# Fitting a minibinder to an antitoxin domain, substitution by substitution

How can a small helical protein grip a surface that is partly oily and partly charged? Covering nonpolar groups releases water, but any polar group buried alongside them needs a new partner. That is the problem posed by this site, which mixes aromatic, aliphatic and charged side chains across helices and loops. The target is an antitoxin Xre/MbcA/ParS-like toxin-binding domain-containing protein from Cytophagales, possibly just one domain of it.

Target sequence: MKTNQQLAPQLTGLRAKRPVQIKPNGLDARLNQLAQQLGVTLKELAPLLQLSESTLHRLRRQNALSGPTAERVELLQQAIQHGLRVYAGNEQALRDWLRYPLGELDGRTPLQTLTTIAGFTQVNDVLGRIEHGIFY

Starting binder sequence: MDEEMKKVLKRILKNVKKNPDMSPNGIETYFQVAIFLMKSVEKDPEESEEKKELIKLIQEIRDILEEKAKKQ

Every structure and binding effect described here is computed, not measured. Each mutant is built from the current lead, the best design so far, and compared with it. Substitutions are always in the 72-residue binder; residues numbered 85 and above belong to the target.

## 1. Threonine 29 to isoleucine, valine 33 to tryptophan

Both positions lie in binder helix 2. The starting design has no reliable placement on the target, so neither has known contacts. What do larger hydrophobic side chains do here?

Prediction: The mutant ranks higher and becomes the current lead. Ile29 lies against target Glu104, Val126 and Ile130, and Trp33 against Val86, Tyr87 and Ile130. Together they probably supply a nonpolar anchor.

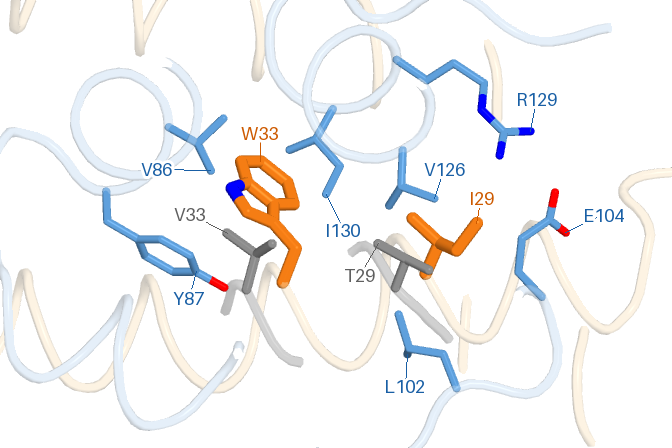
Threonine 29 to isoleucine and valine 33 to tryptophan near target Tyr87, Val126 and Ile130, with old side chains gray, new ones orange and target residues blue. Each close-up shows one of several predicted models, with close polar atoms joined by dashes; the text goes by what most predictions agree on, which may be fewer bonds.

## 2. Arginine 11 to glutamine, glutamine 32 to lysine

Arg11, in helix 1, grazes target His132, while Gln32, in helix 2, rests on Tyr100 and Leu102. What follows from moving a positive charge between the helices?

Prediction: The calculation disfavors the pair, and no dependable binding mode emerges. Lysine may be costly to bury beside those largely nonpolar residues, though losing Arg11 could also matter.

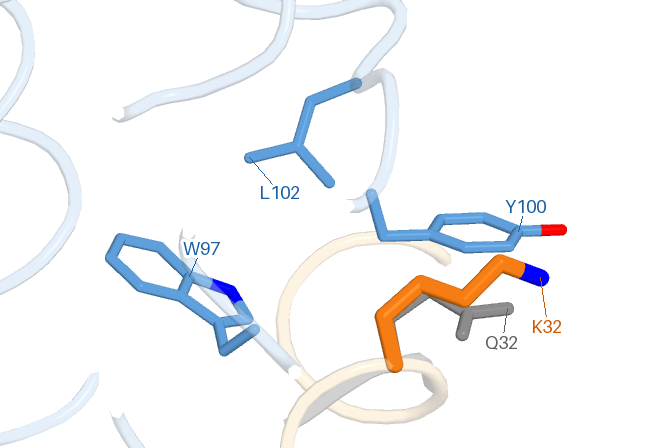
Glutamine 32 to lysine, with target Trp97, Tyr100 and Leu102.

## 3. Glutamine 32 to glycine

What if the side chain resting on target Tyr100 and Leu102 is removed altogether?

Prediction: The mutant scores above the current lead and replaces it. Gly32 only brushes Tyr87, Trp97 and Tyr100, but binder Phe36 now reaches Ala93. Although glycine usually weakens helices, the room it frees may let this one sit closer.

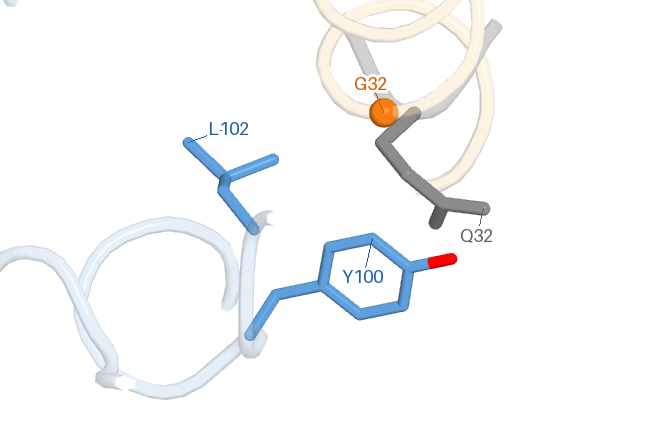
Glutamine 32 to glycine, with target Tyr100 and Leu102.

## 4. Methionine 1 to tyrosine, asparagine 25 to tryptophan

Met1, at the binder's tip, touches target Ala88 and Gly89. Asn25, in helix 2, hydrogen-bonds to Glu104. How do aromatic rings fare in their place?

Prediction: This mutant ranks lower and is dropped. Tyr1 finds no lasting partner. Trp25 leans on Gly103 and Glu104 without the hydrogen bond, and binder Ile29 loses touch with Glu104. Added bulk apparently fails to repay these losses.

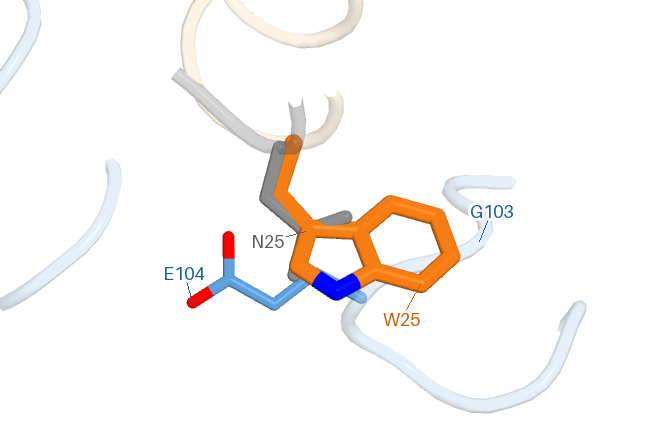
Asparagine 25 to tryptophan, with target Gly103 and Glu104.

## 5. Isoleucine 12 to leucine, glutamate 28 to threonine

Ile12, in helix 1, just reaches target Ile130. Glu28, in helix 2, hydrogen-bonds to the backbone of Gly103. What comes of reshaping one and shortening the other?

Prediction: Predicted affinity falls sharply, and the binder's placement becomes uncertain. Threonine may be too short to reach the target loop, though the two substitutions are not separated here.

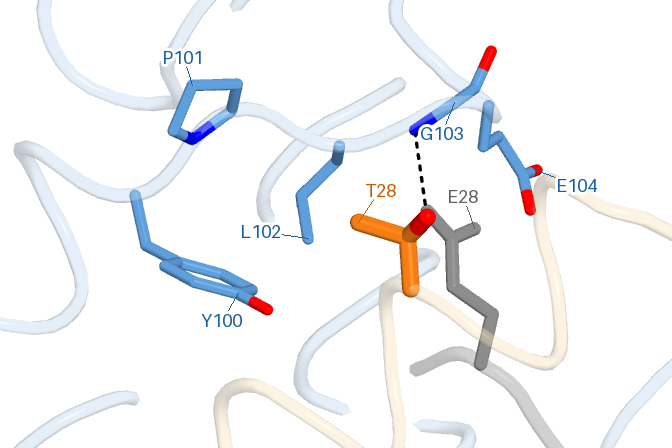
Glutamate 28 to threonine, with the target loop from Tyr100 to Glu104.

## 6. Glutamate 4 to lysine, leucine 37 to arginine

Glu4, in helix 1, lies against target Ala88, and Leu37, in helix 2, against Tyr87. How does this patch respond to positive charges?

Prediction: The pair is strongly disfavored, leaving no credible docking arrangement. Arginine may be a poor replacement for a nonpolar cover on Tyr87, and the charge reversal at position 4 may contribute.

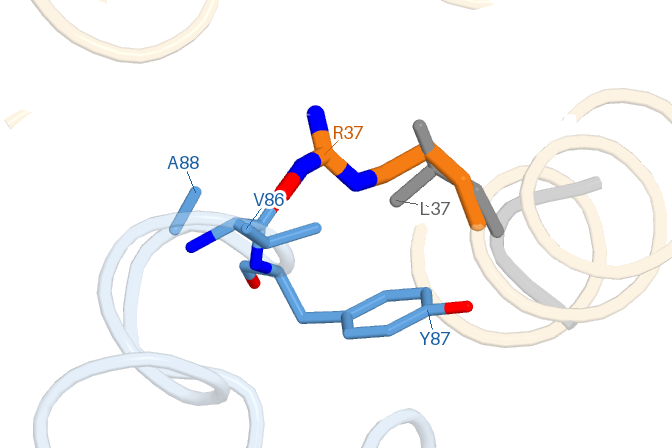
Leucine 37 to arginine, with target Val86, Tyr87 and Ala88.

## 7. Isoleucine 12 to leucine, glycine 32 to serine

Ile12 skims target Ile130, and Gly32 lightly meets Tyr87, Trp97 and Tyr100. What happens when leucine is paired with a small polar side chain?

Prediction: The mutant ranks about level, so the current lead stays. Leu12 contacts Ile134, while Ser32 hydrogen-bonds to Trp97 and touches Tyr100. Binder Val8 and Trp33 gain Phe135 and Ile134, respectively, without net benefit. Leucine's acceptability here points to the Glu28 substitution as mutant 5's likelier problem.

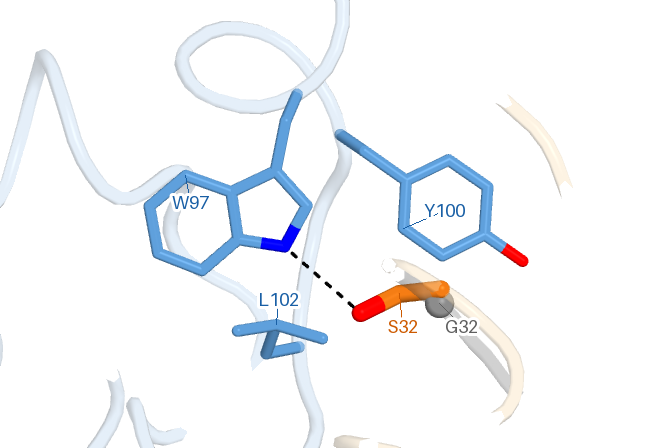
Glycine 32 to serine, with target Trp97, Tyr100 and Leu102.

## 8. Tyrosine 30 to asparagine

Tyr30, in helix 2, covers target Ile130 and hydrogen-bonds to the backbone of Arg129 and Ile130. Can a smaller polar residue do the same job?

Prediction: The mutant scores far below the current lead and has no trustworthy pose. Asparagine can donate hydrogen bonds, but probably lacks both tyrosine's reach and its packing surface.

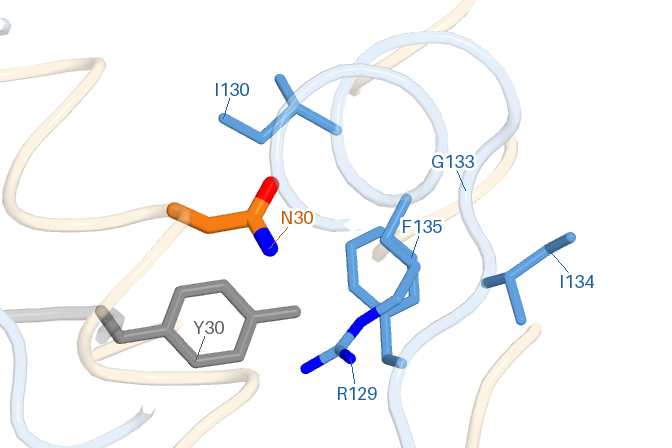
Tyrosine 30 to asparagine, with target Arg129, Ile130, Gly133, Ile134 and Phe135.

## 9. Asparagine 15 to serine, isoleucine 29 to arginine

Asn15, in helix 1, touches target Gly133. Ile29 sits among Glu104, Val126 and Ile130. How does the balance shift with a positive charge beside that glutamate?

Prediction: The mutant ranks lower despite many new contacts. Arg29 forms a salt bridge with Glu104 and hydrogen-bonds to the backbone of Ile134 and Tyr136, while binder Ser15, Val16 and Ser23 engage Phe135. However, Arg29 also approaches target Arg129. Repulsion and the cost of burying charge may outweigh the gains.

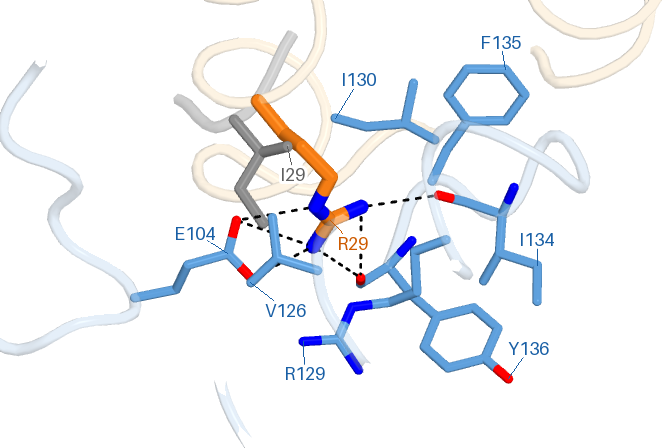
Isoleucine 29 to arginine, with target residues including Glu104, Val126, Arg129 and Ile130.

## 10. Phenylalanine 36 to methionine, leucine 37 to phenylalanine

In helix 2, Phe36 contacts target Tyr87, Ala93, Asp96, Trp97 and Tyr100, while Leu37 touches Tyr87. What does shifting the ring one position along do?

Prediction: The calculation favors this mutant, which becomes the current lead. Met36 keeps those partners except Ala93, and Phe37 meets Tyr87. Binder Val8 gains Val86 and Ala88, and Asn15 hydrogen-bonds to the backbone of Glu131. A flexible chain beside a ring may fit more snugly, though neither earns the credit alone.

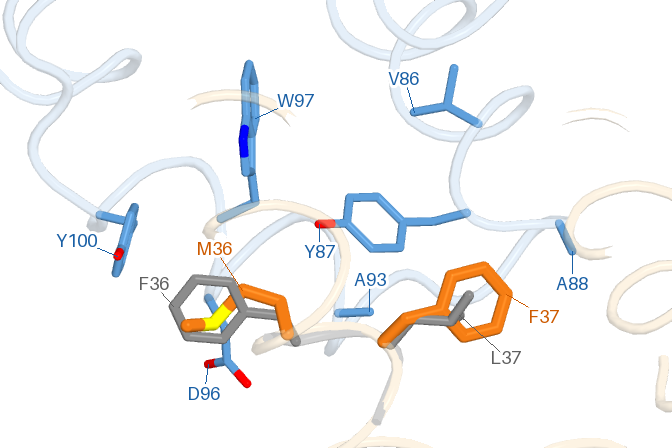
Phenylalanine 36 to methionine and leucine 37 to phenylalanine, with target residues including Tyr87, Asp96, Trp97 and Tyr100.

## 11. Asparagine 19 to threonine, glutamate 28 to valine

Asn19, in a binder loop, grazes target Gly133. Glu28 rests on Leu102 and hydrogen-bonds to the Gly103 backbone. Are short, branched residues suitable here?

Prediction: Predicted affinity falls steeply, with no settled binding position. Valine cannot make the side-chain hydrogen bond. Both mutants lacking Glu28 fare badly, which implicates that bond, although each carries a second substitution.

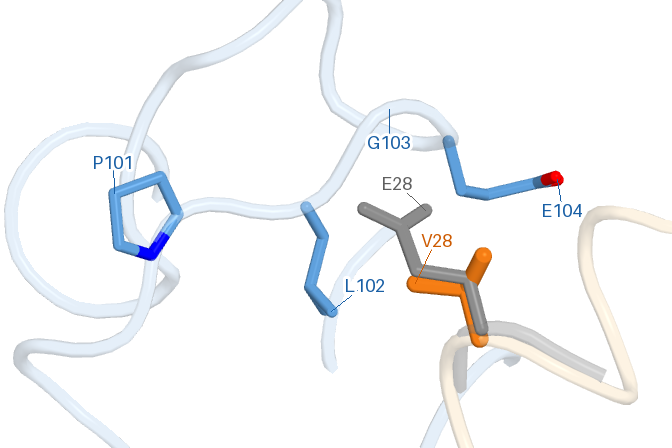
Glutamate 28 to valine, overlaid on the earlier design's pose, with target Pro101 through Glu104.

## 12. Aspartate 2 to alanine, tyrosine 30 to phenylalanine

Asp2, in helix 1, has no regular target partner. Tyr30 covers Ile130 and bonds to the Arg129 and Ile130 backbone. How much depends on its hydroxyl?

Prediction: The mutant ranks far lower. Ala2 stays uninvolved, while Phe30 loses those bonds and meets Phe135 instead. Helix 1 also changes partners, with Val8 leaving target Val86 and Ala88. The hydroxyl probably holds the ring in position; with mutant 8, this suggests that reach and hydrogen bonding are needed together.

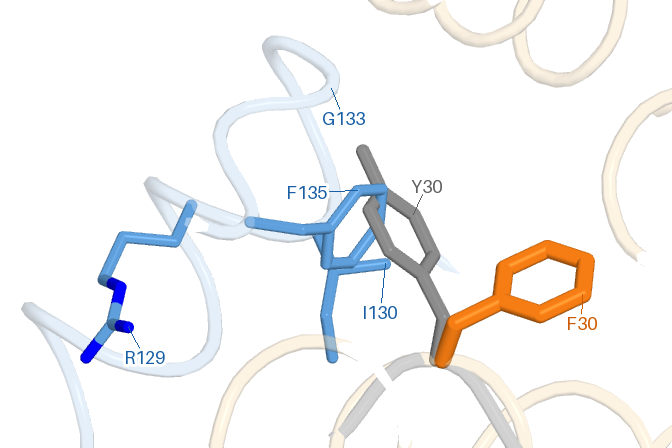
Tyrosine 30 to phenylalanine, with target Arg129, Ile130, Gly133 and Phe135.

## 13. Asparagine 25 to aspartate, isoleucine 58 to leucine

Asn25 hydrogen-bonds to target Glu104, whereas Ile58, in helix 3, makes no persistent target contact. Do substitutions that roughly preserve size matter?

Prediction: These are heavily disfavored. Leu58 stays off the interface, but Asp25 puts a negative charge beside Glu104. Exchanging a hydrogen bond for repulsion is the likely cause, and tryptophan in mutant 4 also loses that bond.

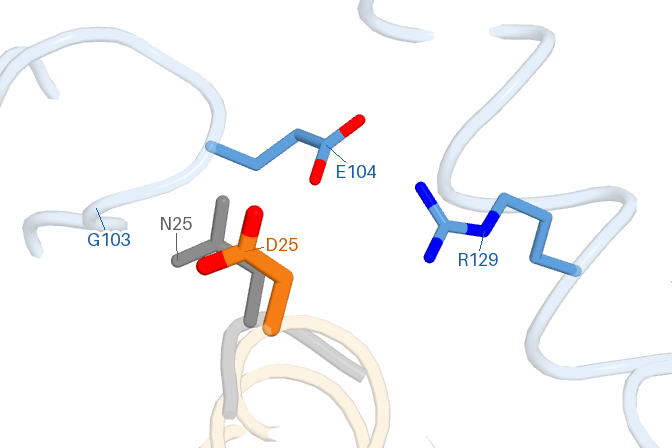
Asparagine 25 to aspartate, with target Gly103, Glu104 and Arg129.

## 14. Arginine 11 to serine, methionine 36 to arginine

Arg11 brushes target Arg85 and Glu131. Met36 nestles against Tyr87, Asp96, Trp97 and Tyr100. What does arginine make of this mix of acid and aromatics?

Prediction: The mutant scores well below the current lead and cannot be placed with confidence. Burying a charge among the rings may cost more than Asp96 could repay. Arg11 is also missing in mutant 2, so its loss remains a suspect.

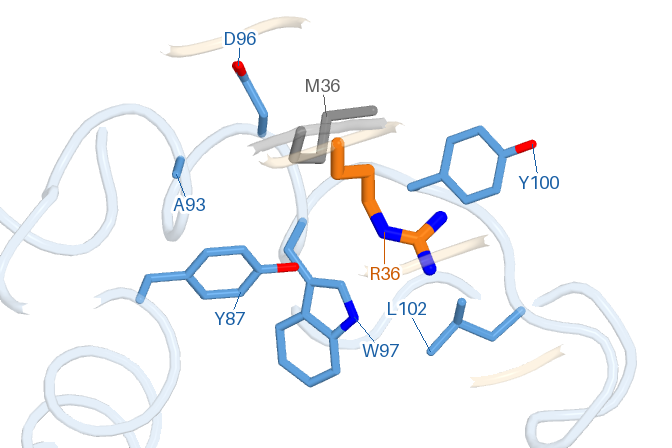
Methionine 36 to arginine, with target residues including Tyr87, Asp96, Trp97 and Tyr100.

## 15. Tryptophan 33 to methionine

Trp33 lies against target Val86, Tyr87 and Ile130. Its side chain hydrogen-bonds to the Val86 backbone, and its own backbone to Tyr87. Will a flexible hydrophobic residue serve?

Prediction: Predicted affinity falls a long way. Met33 touches the same residues, but the hydrogen bonds disappear, as do several helix 1 contacts. The indole's broad face and NH group seem to matter beyond simple hydrophobicity.

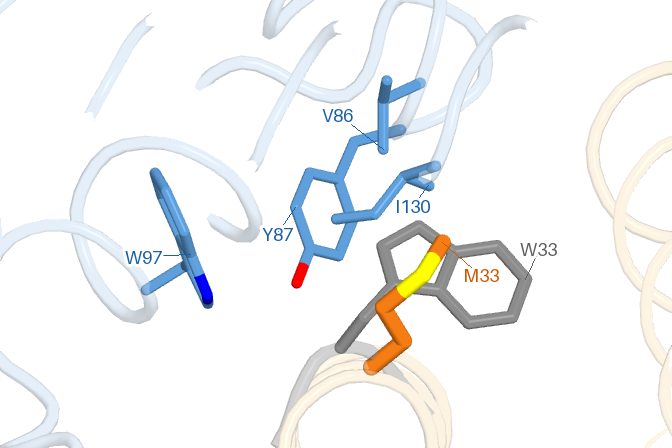
Tryptophan 33 to methionine, with target Val86, Tyr87, Trp97 and Ile130.

## 16. Tryptophan 33 to arginine

Arginine, like tryptophan, has a flat group that donates hydrogen bonds. Can it take over the contacts with target Val86, Tyr87 and Ile130?

Prediction: It ranks much lower, and no convincing complex forms in the model. This largely nonpolar spot probably needs its donor on a neutral ring.

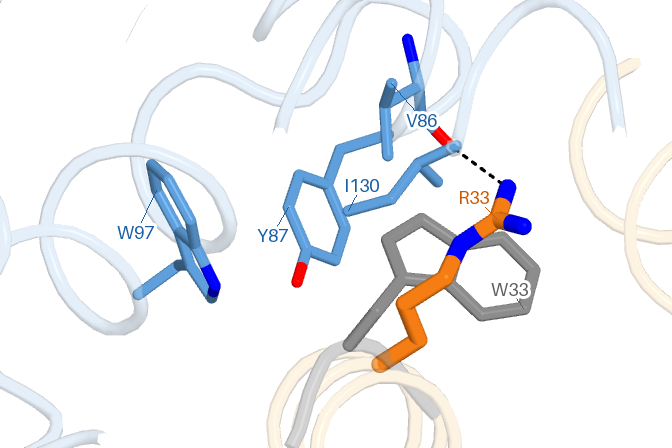
Tryptophan 33 to arginine, with target Val86, Tyr87, Trp97 and Ile130.

## 17. Phenylalanine 37 to tryptophan

Phe37 rests against target Tyr87. What does a larger ring system bring?

Prediction: The calculation strongly disfavors it. Trp37 reaches Ala88 as well as Tyr87, and binder Ser40 gains Ala93, but Met36 loses Tyr87. The extra bulk may disturb neighboring packing, though these modest changes do not fully explain so large a drop.

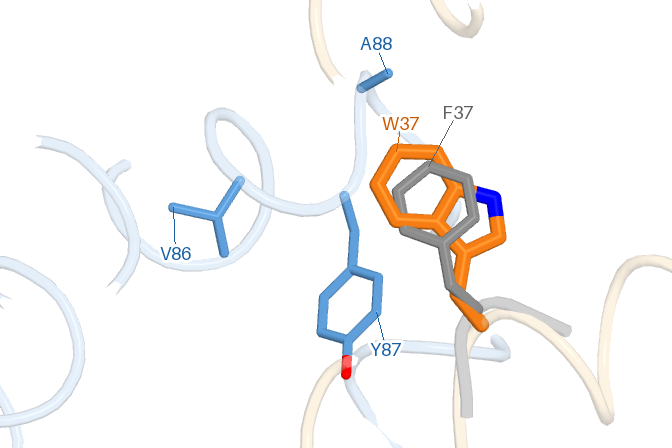
Phenylalanine 37 to tryptophan, with target Val86, Tyr87 and Ala88.

## 18. Asparagine 15 to phenylalanine, glycine 26 to aspartate

Asn15 hydrogen-bonds to the backbone of target Glu131, while Gly26, in helix 2, has no consistent partner. What results from adding a ring and an acid?

Prediction: Predicted affinity rises, making this the current lead. Phe15 contacts His132, Gly133 and Tyr136, and Asp26 forms a salt bridge with Arg129. Binder Val8 and Arg11 gain Ile134, and Ile12 gains Gly133. These additions apparently outweigh the losses, including a salt bridge between binder Lys39 and Asp96. Either substitution, or both, could be responsible.

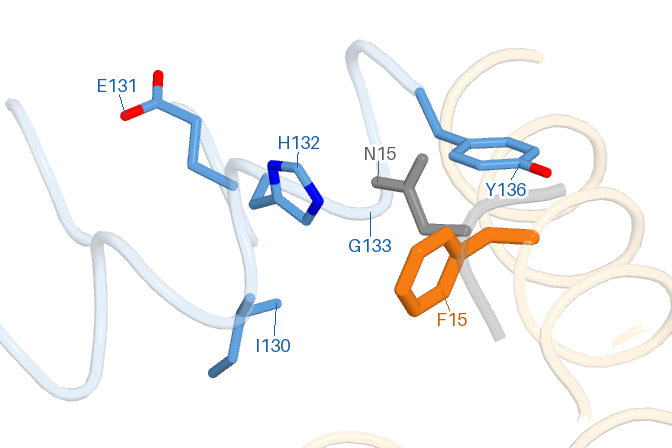
Asparagine 15 to phenylalanine, with target Ile130 through Gly133 and Tyr136.

## 19. Isoleucine 12 to valine, serine 48 to threonine

Ile12 now touches target Gly133 and Ile134. Ser48, in a binder loop, has no stable target contact. Does removing one carbon and adding another register?

Prediction: The mutant scores about the same and is not adopted. Val12 retains Ile134, and Thr48 remains uninvolved. Position 12 seems tolerant of different aliphatic side chains.

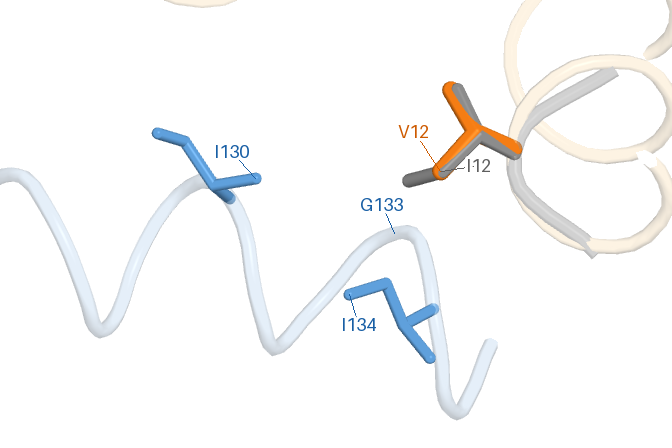
Isoleucine 12 to valine, with target Ile130, Gly133 and Ile134.

## What this target wants from a binder

The best design overall is mutant 18, carrying Phe15, Asp26, Ile29, Gly32, Trp33, Met36 and Phe37. It ranks far above the start, with a confidently predicted interface.

Final binder sequence: MDEEMKKVLKRILKFVKKNPDMSPNDIEIYFGWAIMFMKSVEKDPEESEEKKELIKLIQEIRDILEEKAKKQ

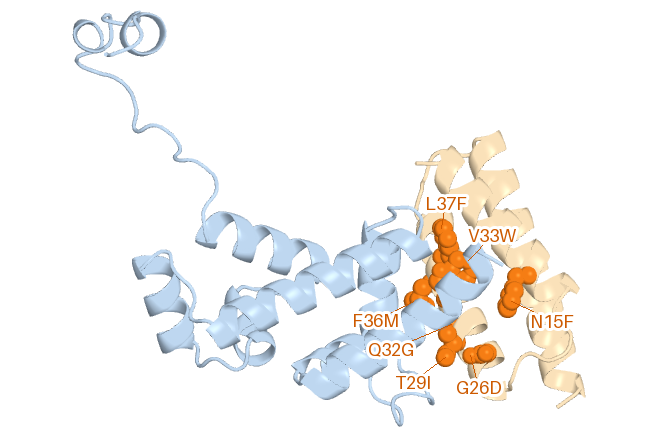
The final complex, with the target pale blue, the binder pale orange and side chains that differ from the start as orange spheres.

The predictions favor an interface built on binder helix 2. The clearest evidence supports Trp33, against target Tyr87 and Ile130, and Tyr30, against Arg129 and Ile130. Each combines ring packing with hydrogen bonding to the target's backbone. Around them, the calculation prefers nonpolar Ile29, Met36 and Phe37, with a very small residue at position 32.

At the polar edge, it favors a neutral donor at 25 for target Glu104, glutamate at 28 for the Gly103 backbone, and an acid at 26 for Arg129, though this evidence comes from paired substitutions. Binder Lys43 also pairs with Asp96 in the final model. Helix 1 covers the target's C-terminal residues with Val8, Arg11, Phe15 and an aliphatic residue at 12.

The predictions argue against positive charge at binder positions 29, 32, 33, 36 and 37, an acid facing target Glu104, and tryptophan at 37. They also discourage giving up the hydrogen bonds of Tyr30 or Trp33, even when the replacement still touches the target.